Minibinder variants against a Bacteroidota GIN domain protein

A phenylalanine on a loop, beside a row of beta strands, marked the binding site on the target, an auto-transporter adhesin head GIN domain-containing protein from Bacteroidota. All structures and binding outcomes here were predicted by computer, not measured.

Target sequence: MRIKQQPLPARRIQFEGVHKNDSLLIGNFGDVEFIAKGSFDLSGMIYCVRSSVTFQVVGDGCITFHGSCRRLVIDYVKGNCVLDFSKLECKEAVCIAVKGKSEIILGPTKVVSRANIQDEAVLWYTNNPVFTNYSIAGAGRIEQLTRMVANAG

Starting minibinder, 93 residues: MKNLNIFFLLKGGKLSVYRSNDDVQEPLSEVEAKDLETAQYIFSGLKIGLAEEFGVPADDAEEMYEKTKEKYGNEENDKKIEESLEILFKKLN

A model of the two together, with the target as the first chain:
Amino acid sequence: MRIKQQPLPARRIQFEGVHKNDSLLIGNFGDVEFIAKGSFDLSGMIYCVRSSVTFQVVGDGCITFHGSCRRLVIDYVKGNCVLDFSKLECKEAVCIAVKGKSEIILGPTKVVSRANIQDEAVLWYTNNPVFTNYSIAGAGRIEQLTRMVANAG
Amino acid sequence: MKNLNIFFLLKGGKLSVYRSNDDVQEPLSEVEAKDLETAQYIFSGLKIGLAEEFGVPADDAEEMYEKTKEKYGNEENDKKIEESLEILFKKLN
């Protein structure tokens, strides 16, 4: 058992209940935990190029962020949610538990180091990341989001 | 960046700066930013100023500042940056 170390500071942002905000901006120097429970329609900008941003989301609604971070962690998602990160660049994405009817749309990333997709959930990716570990259960799916653009004509 | 444990949040048209490692109820500094692009300009200006004052990397803030400066750089927004930096320098030592 290791001696506990003082963790790096992490900012916890919580939205519980009913929330709508289309102009969030989240930065900068430390790790961020984003927690949403209930009914939400949240969007904006993440600018955390040196740090991890972790999402825990339970409920119904949409979360959309553009920008960049070093590491995107989707720790736990359940319910009828869409997490649209198609314009959020990261070096690594981690999806620890994506459940319910949730959809995660990943933007540019080099590596998906874990993708655990269950129930009726879907992980969409927009380029060709390296998947090093994944687990699909139930009616879960991992699919490339290129069909919509290719059919524009 | 051990010396700058701060966090930026734009919510409800206000760009706030918090200490990331303690009480989250009251920002160190807060300015109005009517839209996301205005907030990006002000955020990037603040990050450049903090980077210079405290000797930390500005990362992509310089690029963001230059991209937004032509349209969102003006006396009102520059005053917001300057006033917020004055407050932050005082509170962060």

The binder's first strand paired with the target backbone at Leu25 and Gly27. Its helices and loops covered that phenylalanine, Phe29, and the target's Tyr47, Val49 and Arg50.

The first variant changed binder leucine 10 to tyrosine, glutamine 25 to aspartate and aspartate 59 to proline. Leu10, in the first strand, lay against target Ser23 and Leu25, while loop residue Gln25 had no steady partner. Asp59, in the second helix, touched target Val49 and formed a salt bridge with Arg50. The modelled interface improved greatly, and this variant became the incumbent, the base for further mutations. Tyr10 kept leucine's contacts, Asp25 stayed free and Pro59 retained only Val49. Binder Lys47 gained a hydrogen bond to the backbone of target Tyr47. Fuller packing or a stiffer helix may have helped, but no mutation was isolated.

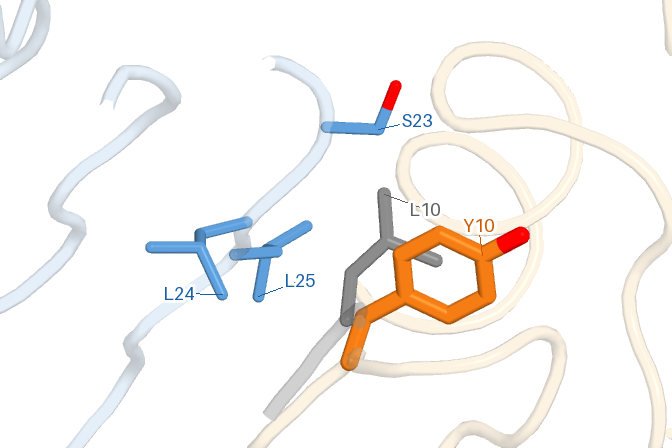
Leucine 10 to tyrosine beside target Ser23, Leu24 and Leu25, with the old side chain gray, the new one orange and target residues blue. These views use one predicted model apiece and draw its polar contacts as dashes; the text goes by what most predictions agree on, which may be fewer bonds.

Next, phenylalanine 7 went to valine, valine 24 to serine and aspartate 60 to tyrosine. From the first strand, Phe7 reached target Arg11, Ile13, Ile26, Asn28 and Val32; loop residue Val24 had no lasting contact. Asp60, in the second helix, met target Tyr47 and hydrogen-bonded to the Val49 backbone. The result was a predicted loss. Although Ser24 made a backbone hydrogen bond to Arg11, Val7 fell short of Ile13 and Ile26, and Tyr60 lacked aspartate's bond. Either deficit could have contributed.

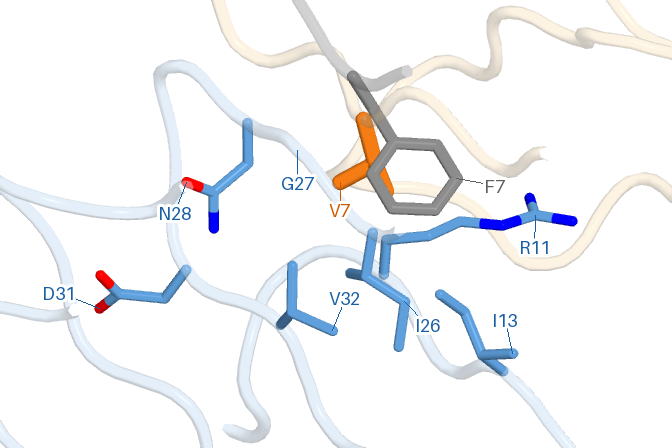
Phenylalanine 7 to valine among target Arg11, Ile13, Ile26, Asn28 and Val32.

Aspartate 60 to phenylalanine altered only that partner of target Tyr47 and Val49. It was predicted to be harmful. The ring touched Tyr47 but could not hydrogen-bond to Val49, and binder Lys47 lost its bond to Tyr47, suggesting that polar anchoring mattered here.

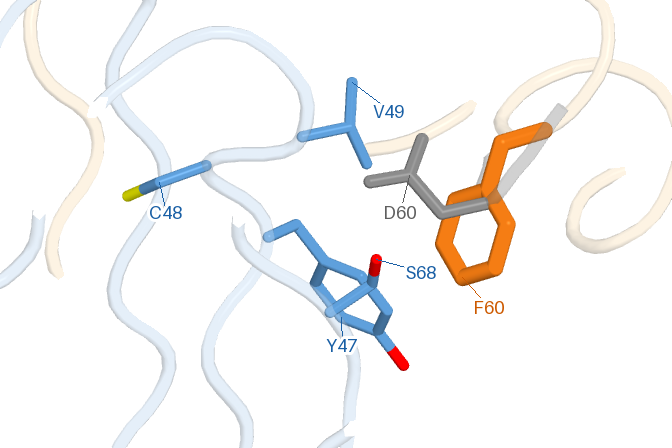
Aspartate 60 to phenylalanine near target Tyr47, Cys48 and Val49.

Another variant combined leucine 9 to serine, asparagine 21 to aspartate and glutamate 53 to tyrosine. Strand residue Leu9 grazed target Leu25 and Ile26, loop residue Asn21 brushed target Pro9, and Glu53 in the first helix had no stable partner. The modelled interface deteriorated sharply. Ser9 grazed only Leu25, the other two made no steady contact, and binder Lys11 left target Leu24. These small changes did not explain so large an effect.

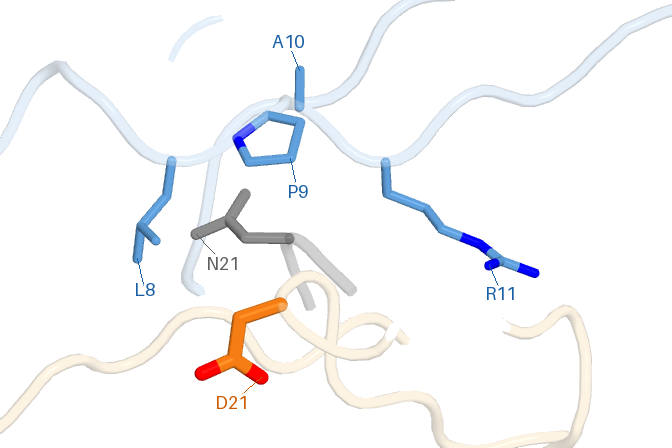
Asparagine 21 to aspartate near target Pro9, Ala10 and Arg11.

Aspartate 60 to methionine put a flexible side chain in place of the one bonded to target Val49. This variant was expected to be a weaker binder than the incumbent. Met60 still touched target Tyr47 and Val49, but the same hydrogen bonds vanished as with phenylalanine. Packing apparently could not replace a carboxylate accepting a bond from the backbone.

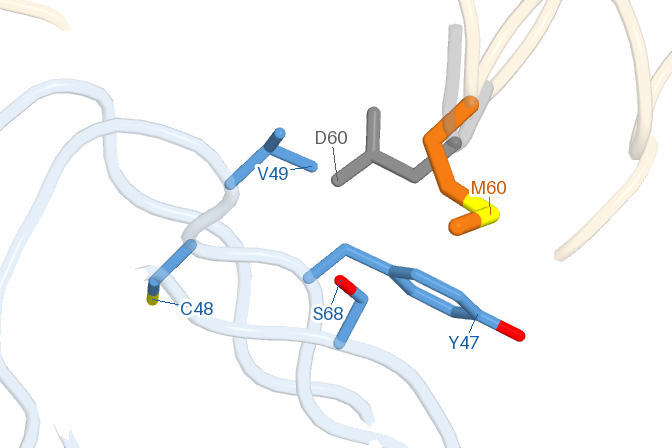
Aspartate 60 to methionine beside target Tyr47, Cys48 and Val49.

Methionine 64 to leucine changed a second-helix residue resting on target Tyr47. A large predicted gain followed, making this the incumbent. Leu64 had the same partner, so the contacts alone gave no explanation. Leucine, being less flexible, may have fitted the ring at a smaller entropic cost.

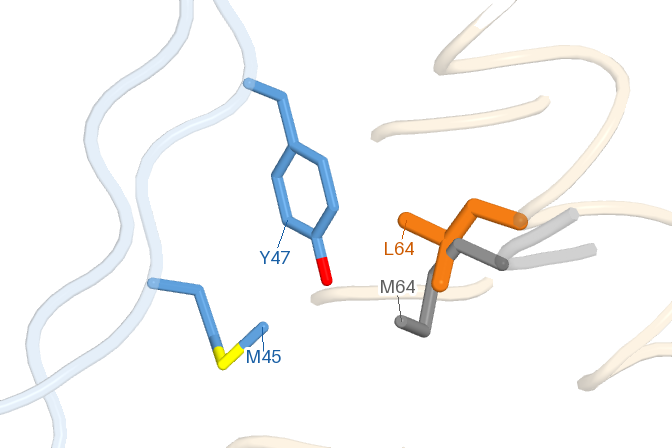
Methionine 64 to leucine with target Met45 and Tyr47.

At the same contact with target Tyr47, leucine 64 was then changed to histidine. The predicted loss was large. His64 only skimmed the tyrosine, probably because its flat, polar ring was a poor substitute for aliphatic packing.

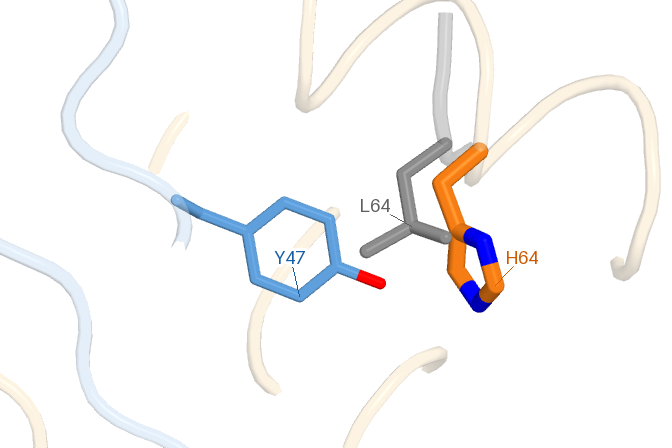
Leucine 64 to histidine beside target Tyr47.

Phenylalanine 7 to tryptophan came with proline 57 to glutamate and proline 59 to leucine. Phe7 occupied the patch around target Ile26, loop residue Pro57 met target Arg50, and Pro59 met target Val49. Together the mutations were predicted to be harmful. Glu57 formed a salt bridge with Arg50, but Trp7 lost Ile26 and Val32, and Leu59 left Val49. The charge pair seemingly did not offset poorer packing or the loss of rigid prolines.

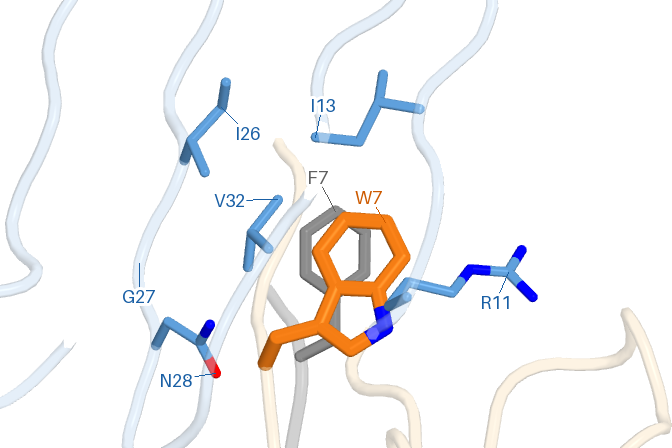
Phenylalanine 7 to tryptophan among target Arg11, Ile13, Ile26, Asn28 and Val32.

The next variant took aspartate 22 to glutamine, phenylalanine 43 to tryptophan and leucine 64 to valine. Loop residue Asp22 brushed target Arg11, while Phe43 in the first helix covered target Leu25 and Gly27 and shared Tyr47 with Leu64. The modelled interface deteriorated. Gln22 had no steady partner, Trp43 lost Gly27, and binder Lys47 lost its bond to Tyr47, although Val64 stayed in contact. Resizing two neighbours of the tyrosine may have unsettled the fit.

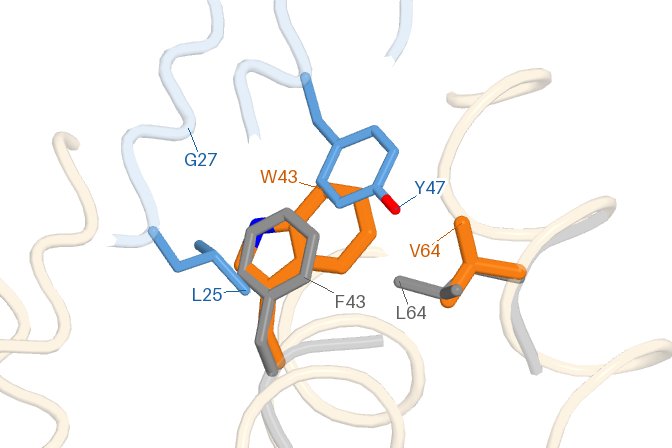
Phenylalanine 43 to tryptophan and leucine 64 to valine around target Leu25, Gly27 and Tyr47.

Tyrosine 10 to phenylalanine removed a hydroxyl from the residue lying on target Ser23 and Leu25. It was predicted to be harmless, with no clear benefit, and the incumbent stayed. Phe10 kept both contacts and the backbone pairing, so the hydroxyl appeared dispensable.

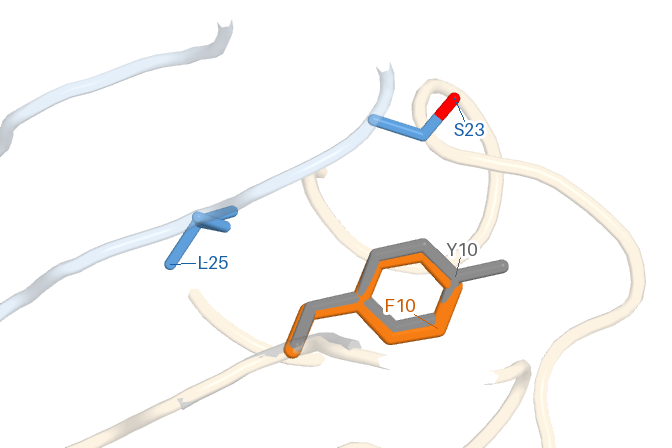
Tyrosine 10 to phenylalanine beside target Ser23 and Leu25.

Tyrosine 10 to valine removed the whole ring from the same spot. This variant was expected to be a much weaker binder. Val10 preserved the packing and backbone bond with target Leu25 but missed Ser23, suggesting that side-chain reach mattered beyond strand pairing.

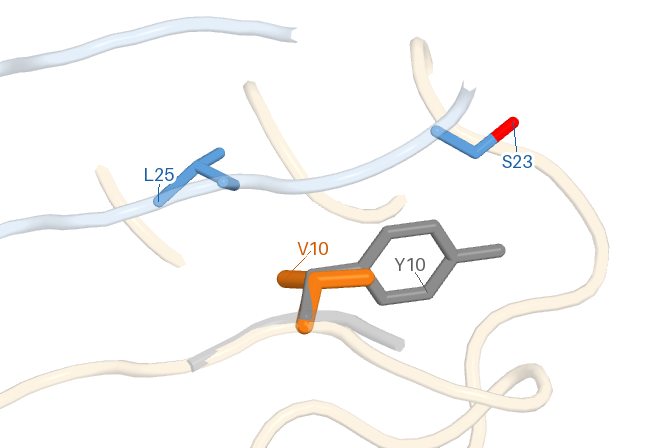
Tyrosine 10 to valine beside target Ser23 and Leu25.

Lysine 11 to glutamate, alanine 51 to valine and leucine 64 to isoleucine were tried together. The original residues, in the first strand and the first and second helices, touched target Leu24, Phe29 and Tyr47 respectively. The combination gave a predicted loss. Each replacement kept its partner, but binder Phe8 and Leu50 left Phe29, and binder Lys47 lost its bond to Tyr47. Beta-branched residues, often unfavorable in helices, may have shifted the packing.

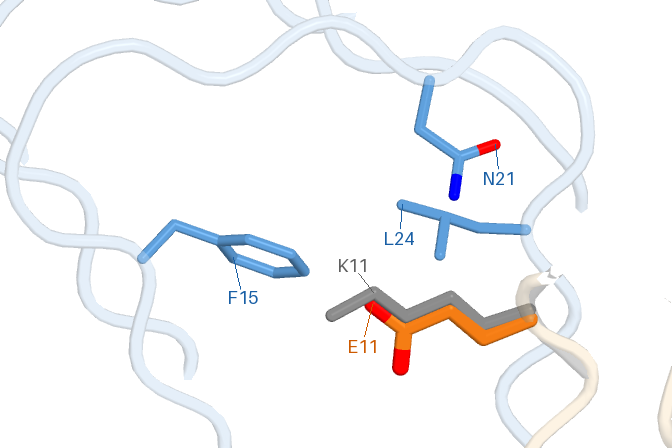
Lysine 11 to glutamate near target Phe15, Asn21 and Leu24.

Leucine 4 to tyrosine accompanied phenylalanine 43 to alanine and lysine 47 to tyrosine. Leu4, in a loop, and Lys47, in the first helix, both touched target Phe29. Lys47 also bonded to the target backbone at Asn28 and Tyr47, and Phe43 covered target Leu25, Gly27 and Tyr47. The predicted loss was severe. The binder could not be placed reliably, leaving its new contacts unknown. Removing a central ring and lysine's hydrogen bonds together was a plausible cause.

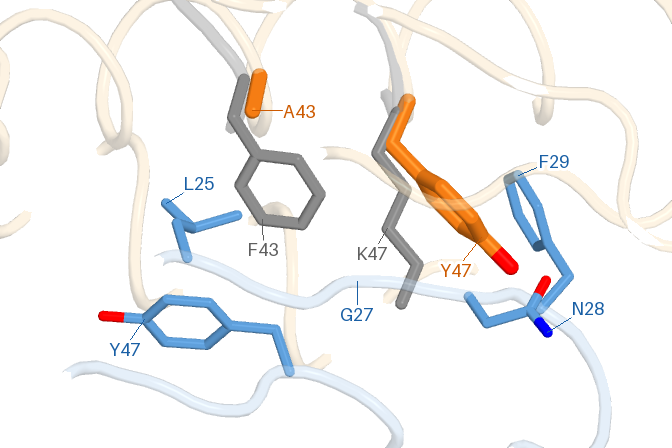
Lysine 47 to tyrosine and phenylalanine 43 to alanine, overlaid on the incumbent's pose near target Leu25, Asn28, Phe29 and Tyr47.

Another variant changed phenylalanine 7 to leucine, tyrosine 10 to valine and leucine 64 to tyrosine, at contacts with the target's Ile26 patch, Ser23 and Tyr47 respectively. The modelled interface deteriorated greatly. Leu7 missed Ile26 and Val32, Val10 again missed Ser23, and Tyr64 stayed on Tyr47. Val10 had caused a large predicted loss alone, so the share of the other two was unclear.

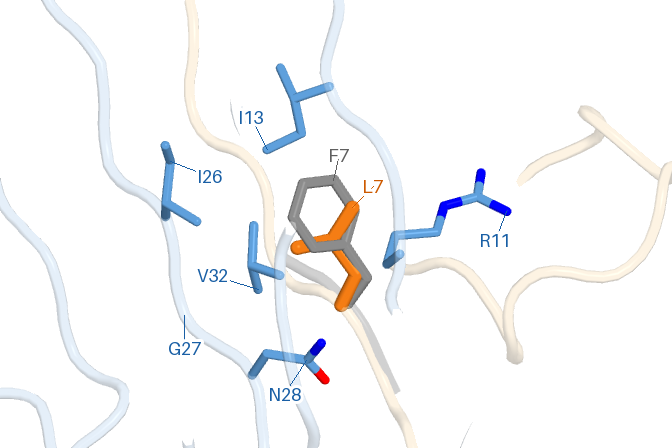
Phenylalanine 7 to leucine among target Arg11, Ile13, Ile26, Asn28 and Val32.

In the binder's loops, leucine 4 went to tryptophan, aspartate 22 to tyrosine and alanine 58 to tryptophan. Leu4 rested on target Phe29, which Ala58 grazed, and Asp22 brushed target Arg11. A weaker binder was predicted. Tyr22 made a backbone hydrogen bond to Arg11 and Trp58 reached Phe29, but binder Trp4, Phe8 and Lys47 all came off that ring. The added bulk may have displaced its existing neighbours.

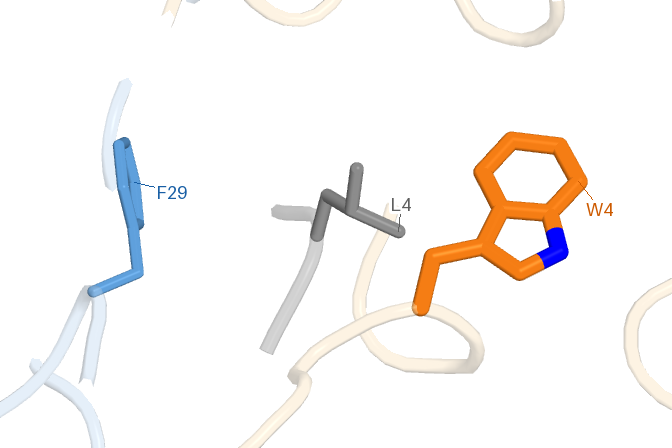
Leucine 4 to tryptophan near target Phe29.

The best design overall carried leucine 10 to tyrosine, glutamine 25 to aspartate, aspartate 59 to proline and methionine 64 to leucine. It was expected to be a much stronger binder than the start, and its interface was modelled with confidence.

Final sequence: MKNLNIFFLYKGGKLSVYRSNDDVDEPLSEVEAKDLETAQYIFSGLKIGLAEEFGVPAPDAEELYEKTKEKYGNEENDKKIEESLEILFKKLN

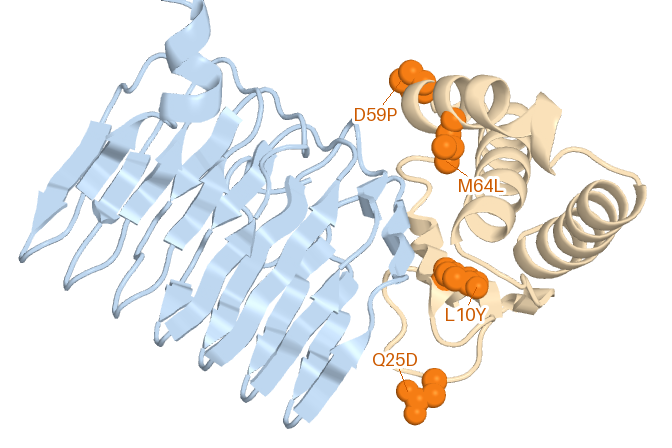
The final complex, with the target pale blue, the binder pale orange and side chains that differ from the start as orange spheres.

The predictions favored a binder strand paired with target Leu25 and Gly27, carrying phenylalanine at position 7 to reach Ile26 and Val32, and tyrosine or phenylalanine at 10 to span Ser23 and Leu25. Around target Tyr47, they favored leucine at 64 for packing and aspartate at 60 for hydrogen bonds to the nearby backbone. They also supported keeping binder Phe43, Lys47 and the compact hydrophobic residues around target Phe29, although that evidence, as for Phe7, came only from combined mutations. The choices to avoid were valine at 10, a hydrophobic residue at 60, histidine at 64 and, less certainly, extra bulk around target Phe29.